# Side-chain swaps in a nanobody directed at an Hpt domain

The target was an Hpt (histidine phosphotransfer) domain-containing protein from Lachnospiraceae, and the sequence used may represent only one domain. Its site was largely helical, combining a hydrophobic patch with charged and polar side chains.

Target sequence: MDFLEAMQKIVPDVNRTLCRFSGNQKLWERFVKKFGDDPSYSDLGKAVEENDEEGIERMAHTLKGVAANMGFDPLSEACAKLVSAVRSKKTEEYAEDWTVIQEQHGKIMDVIKDL

Starting nanobody: EVQLVESGGGLVQAGESLRLSCAASGSTIGDHLMGWYRQPPGKQREGVAAILGPSLTWYAESVKGRFAISKANAKNTVYLQMNSLRPEDTAVYYCKVNVDDVDYWGQGTQVTVSS

All structures and binding outcomes were computed, with each verdict resting on a predicted interface rather than a measurement. Residues were numbered sequentially along each chain, not by an antibody scheme.

Initially, the nanobody's CDR1 and CDR2 loops covered the target's Phe21, Leu27, Phe31 and Asn69, while CDR3 met its Arg16, Arg20 and Ser22. Each mutant carried one swap in the nanobody and was compared with the incumbent, the best design up to that point.

## L33I

Leu33 in CDR1 rested against the target's Phe21 and Phe31 and hydrogen-bonded through its backbone to Asn69. Isoleucine left predicted affinity about the same, and leucine stayed. Ile33 touched Arg20, Phe21 and Asn69, apparently trading one set of contacts for a comparable one.

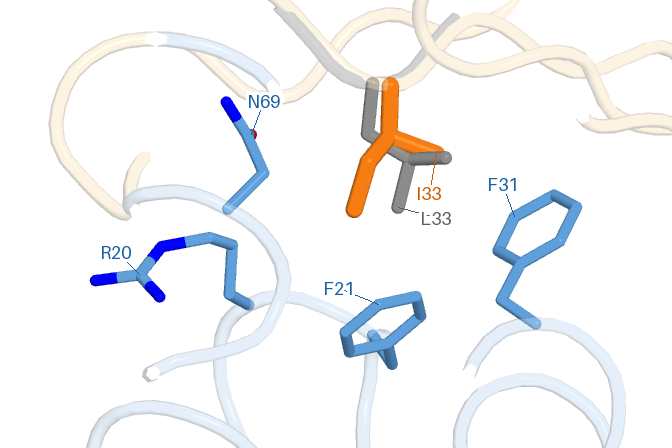
L33I beside target Arg20, Phe21, Phe31 and Asn69, with the old side chain gray, the new one orange and target residues blue. In every panel, a dashed line is a polar contact in that particular model; the text goes by what most predictions agree on, which may be fewer bonds.

## L52M

The CDR2 residue Leu52 lay against the target's Phe31, Asn69 and Met70. Methionine made no appreciable difference to predicted binding and was not adopted. It kept those partners and added Phe21, suggesting that this hydrophobic patch accommodated either side chain.

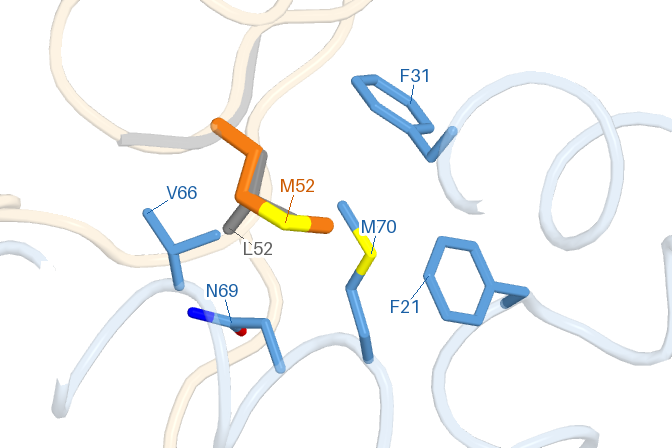
L52M among target Phe21, Phe31, Val66, Asn69 and Met70.

## N98Q

In CDR3, Asn98 leaned on the target's Arg20. Lengthening it to glutamine was predicted to weaken binding. Gln98 retained the contact and added a hydrogen bond to the Arg20 backbone, so the contacts did not explain the loss.

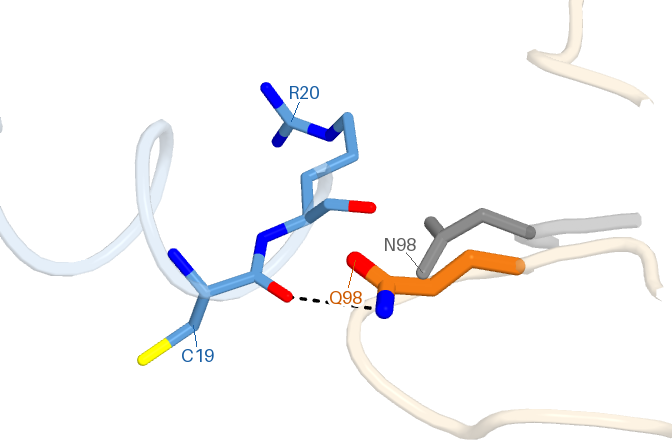
N98Q near target Cys19 and Arg20.

## H32K

His32 in CDR1 only grazed the target's Asn69. With lysine in its place, predicted affinity rose sharply, and this mutant became the incumbent. Lys32 was just as peripheral, and the nanobody's Leu33 lost its backbone hydrogen bond to Asn69. An effect on loop shape or charge was possible, but the contacts offered no explanation.

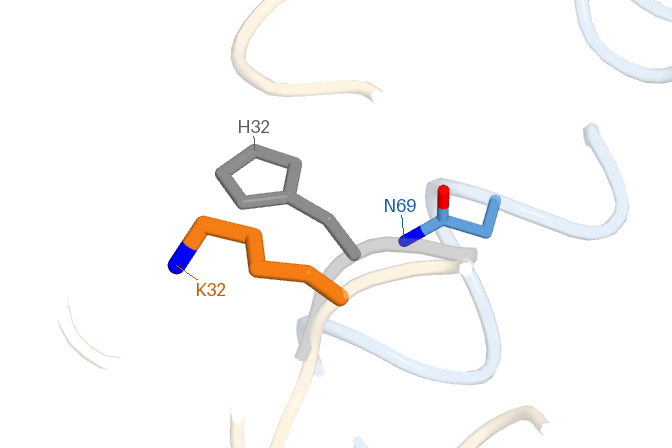
H32K beside target Asn69.

## N98W

With Lys32 carried forward, Asn98 still adjoined the target's Arg20. Tryptophan here was predicted to destabilize the complex severely. Trp98 also lay against Arg20, and the nanobody gained contacts through Leu33 and Thr57, but the bulky ring may have fitted this polar spot poorly.

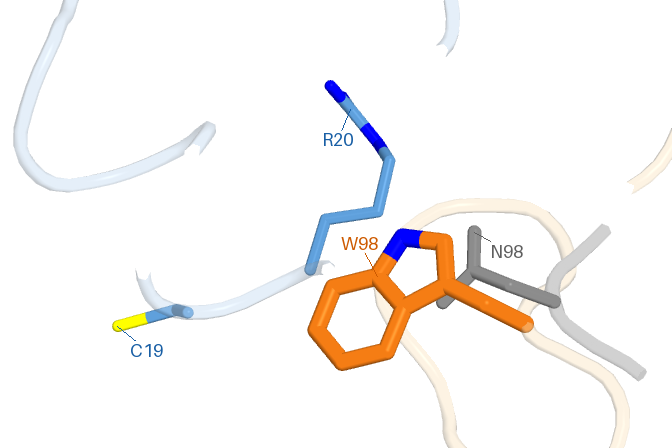
N98W near target Cys19 and Arg20.

## L56I

Leu56 in CDR2 sat among the target's Phe31, Lys34 and Asp38. The swap to isoleucine brought a large predicted loss. Ile56 kept these neighbors and reached Met70, while the nanobody's Ala50 lost Leu27 amid gains elsewhere. Branching nearer the backbone may have disturbed the fit of the loop.

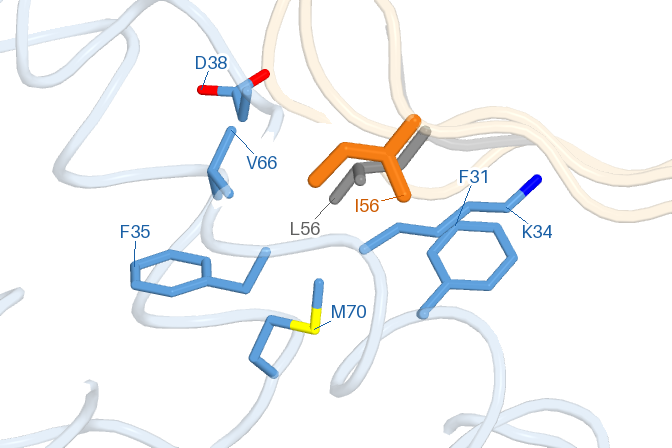
L56I among target Phe31, Lys34, Phe35, Asp38, Val66 and Met70.

## L33M

In the incumbent, Leu33 contacted the target's Arg20 and Phe21. Methionine was predicted to impair binding greatly. Although Met33 also reached Phe31, its longer, more flexible chain may have filled the space less well.

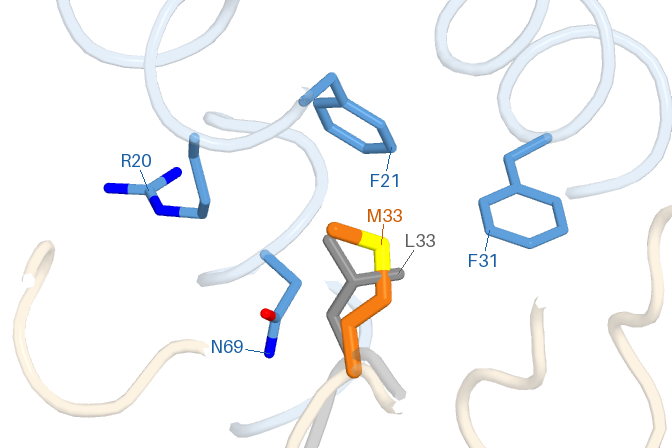
L33M beside target Arg20, Phe21, Phe31 and Asn69.

## D31G

Asp31 in CDR1 made a backbone hydrogen bond to the target's Asn69. Predicted affinity fell when it became glycine. The bond survived, so the cost may have come from a looser loop or the missing charge.

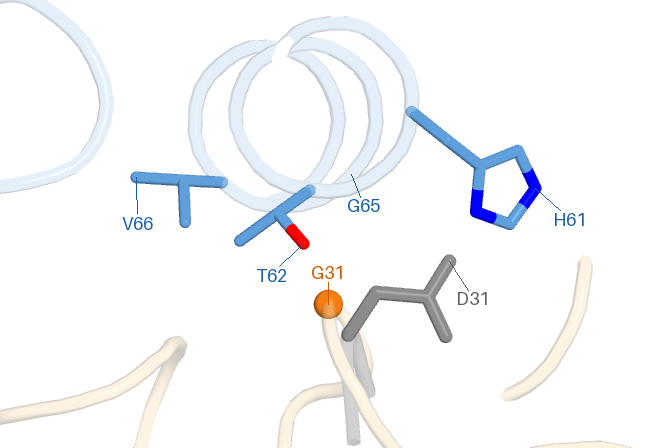
D31G near target His61, Thr62, Gly65 and Val66.

## N98Q in the Lys32 background

Asn98, lying against the target's Arg20, was again swapped for glutamine. This time the predicted loss was large. Gln98 once more hydrogen-bonded to the Arg20 backbone, and the nanobody's Asp31 and Leu33 gained contacts, none of which accounted for the decline.

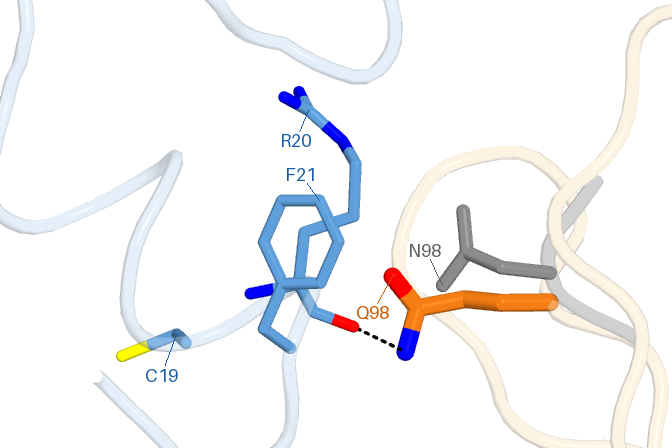
N98Q near target Cys19, Arg20 and Phe21.

## N98S

Serine offered a shorter polar alternative to Asn98 beside the target's Arg20. It was predicted to weaken binding substantially. Ser98 scarcely reached the arginine. Together with the glutamine and tryptophan mutants, this suggested a position that required asparagine's particular size and shape.

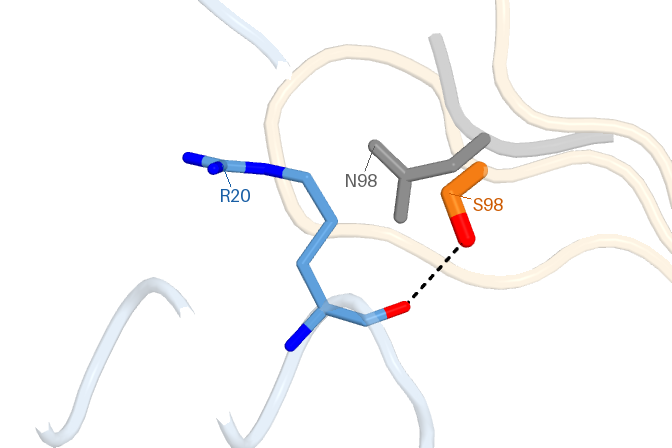
N98S beside target Arg20.

## L33I in the Lys32 background

Isoleucine replaced Leu33 where it now met the target's Arg20 and Phe21. The mutant was predicted to impair binding. Ile33 added Asn69, but the nanobody's Leu52 lost the target's Val66. Since this swap had earlier been neutral, its effect probably depended on the surrounding packing.

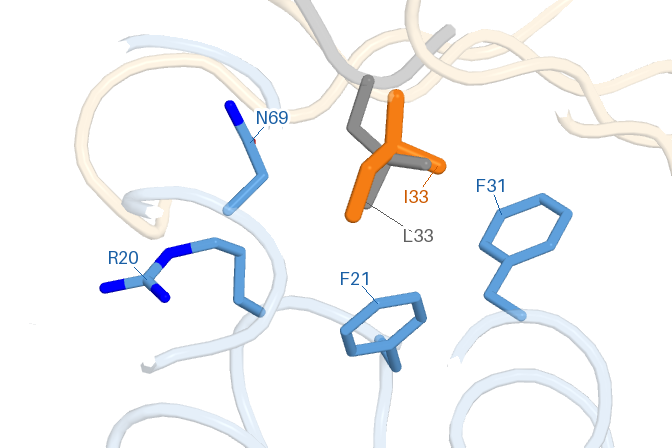
L33I beside target Arg20, Phe21, Phe31 and Asn69.

## D101F

Asp101 in CDR3 formed salt bridges with the target's Arg16 and Arg20. On substitution with phenylalanine, predicted affinity fell steeply. Phe101 merely rested on Arg16, and an uncharged ring presumably could not replace a carboxylate paired with these arginines.

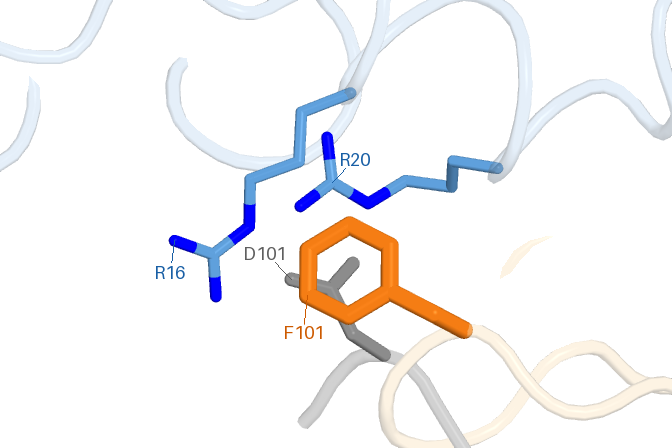
D101F beside target Arg16 and Arg20.

## W58D

Trp58 in CDR2 covered the target's Leu27, Arg30 and Phe31. Aspartate was predicted to strengthen binding, and the mutant took over as incumbent. Asp58 kept those contacts and formed salt bridges with Arg30 and Lys34. Elsewhere in the nanobody, Thr57 and Asp103 gained hydrogen bonds, while Ala50, Leu52 and Pro54 shed some packing. Matching the positive charge of this helix probably outweighed the loss of the ring.

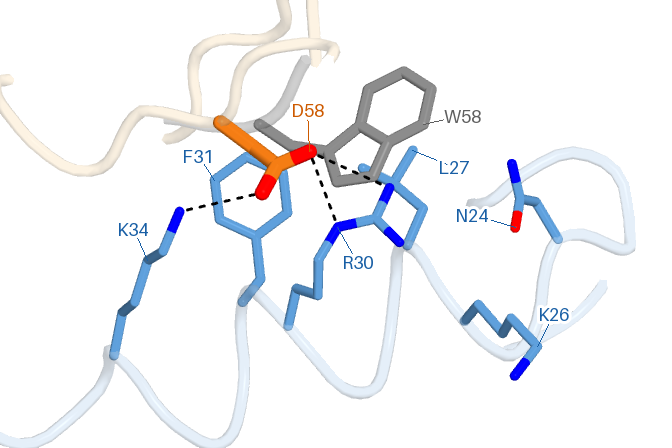
W58D near target Asn24, Lys26, Leu27, Arg30, Phe31 and Lys34.

## D58Q

The newly installed Asp58, paired with the target's Arg30 and Lys34, was swapped for glutamine. The change was predicted to destabilize the complex. Gln58 preserved the packing and hydrogen-bonded to the Arg30 backbone, but the salt bridges disappeared, as did the bond from the nanobody's Asp103 to Ser22. Negative charge thus seemed to matter more than polarity alone.

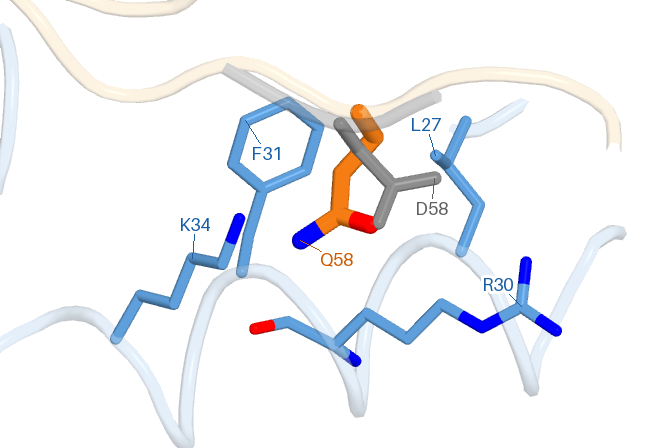
D58Q near target Leu27, Arg30, Phe31 and Lys34.

## S55F

Ser55 in CDR2 made only glancing contact with the target's Asp38 and Pro39. Phenylalanine produced a predicted gain and joined Lys32 and Asp58 in a new incumbent. Phe55 settled against Pro39, probably benefiting from the favorable packing of aromatic rings on proline.

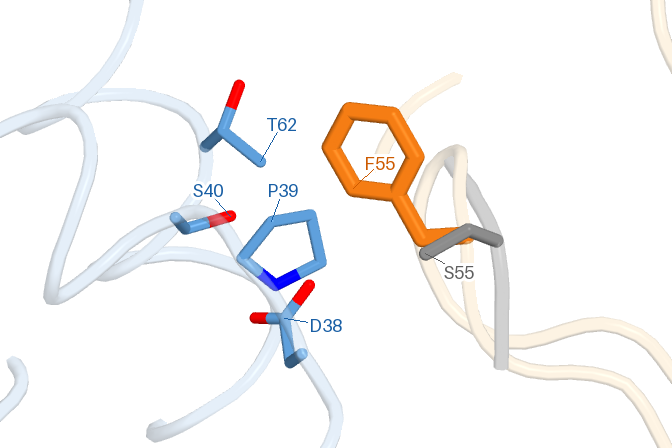
S55F near target Asp38, Pro39, Ser40 and Thr62.

## L56M

Next to Phe55, Leu56 still contacted the target's Phe31, Lys34 and Asp38. Methionine lowered predicted affinity. Met56 additionally reached Phe35 and Val66, yet leucine's shape apparently counted for more than the extra reach.

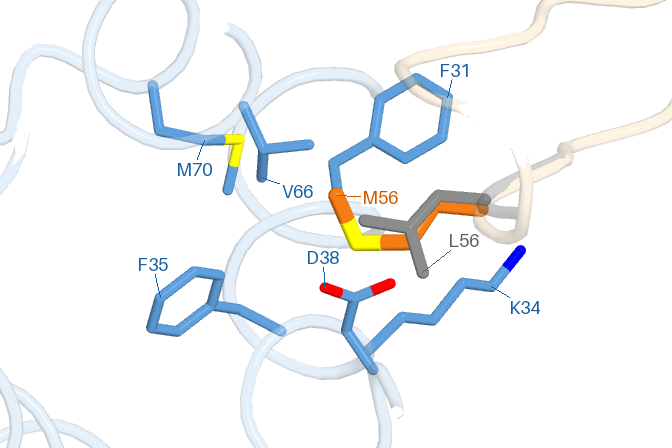
L56M among target Phe31, Lys34, Phe35, Asp38, Val66 and Met70.

## L33I in the Phe55 background

In this incumbent, Leu33 touched the target's Phe21 and Phe31, with a backbone hydrogen bond to Asn69. Predicted binding was essentially unchanged with isoleucine, so leucine remained. Ile33 again met Arg20, Phe21 and Asn69. The nanobody's Leu52 gained Phe21 and Val66 while its Asp101 lost the Arg20 salt bridge, changes that may have offset each other.

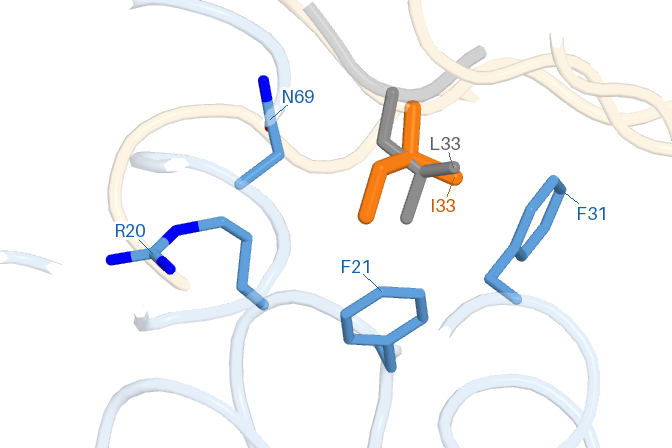
L33I beside target Arg20, Phe21, Phe31 and Asn69.

## L56I in the Phe55 background

Leu56, set against the target's Phe31, Lys34 and Asp38, was once more exchanged for isoleucine. The result was a predicted loss. Ile56 had the same partners, while the nanobody's Leu52 gained Val66 and its Asp103 lost the hydrogen bond to Ser22. Side-chain shape again seemed the likeliest cause.

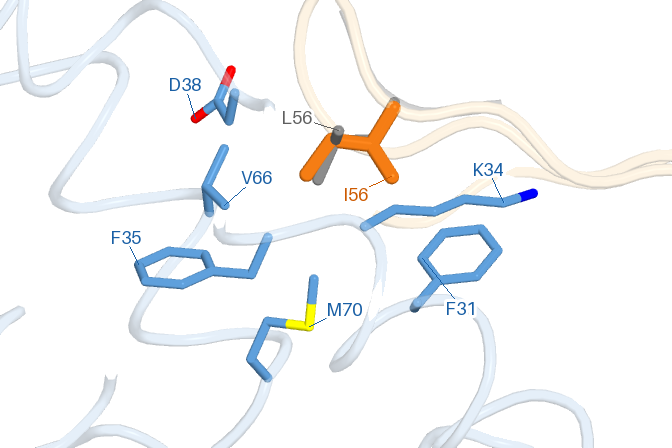
L56I among target Phe31, Lys34, Phe35, Asp38, Val66 and Met70.

## The resulting design

The best design combined H32K, W58D and S55F. Its interface was modelled with confidence, and its predicted binding was far stronger than that of the starting nanobody.

Final sequence: EVQLVESGGGLVQAGESLRLSCAASGSTIGDKLMGWYRQPPGKQREGVAAILGPFLTDYAESVKGRFAISKANAKNTVYLQMNSLRPEDTAVYYCKVNVDDVDYWGQGTQVTVSS

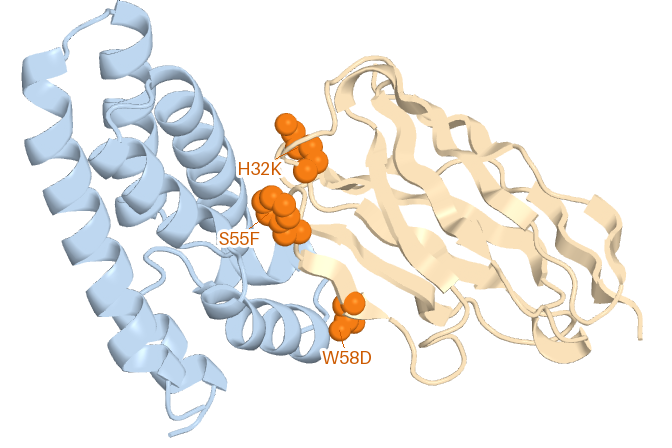
The whole final complex, with the target pale blue, the nanobody pale orange and side chains differing from the start as orange spheres.

## What the target wanted from a binder

The predictions favored a closely fitted hydrophobic center, with the nanobody's Leu33, Leu52 and Leu56 gathered around the target's Phe31 and nearby Phe21 and Met70. Position 56 did best with leucine, position 52 also accepted methionine, and isoleucine at 33 was at best neutral. At the edge, phenylalanine at 55 suited the target's Pro39.

Around this center, the predictions favored acidic side chains facing basic ones: the nanobody's Asp58 against Arg30 and Lys34, and its Asp101 against Arg16 and Arg20. Asparagine was preferred at 98, where it touched Arg20 and, in the final model, hydrogen-bonded to its backbone. In CDR1, Asp31 was favored over glycine and Lys32 strongly over histidine, although direct contacts explained neither preference. The nanobody's Lys96 and Asp103 hydrogen-bonded to the target's Ser22 but were never varied.

The predictions argued against removing the charge at 58 or 101, enlarging or shrinking Asn98, and placing methionine at 33 or 56 or isoleucine at 56. Extra contacts alone were a poor guide, since several mutants touched more of the target yet were predicted to bind less well.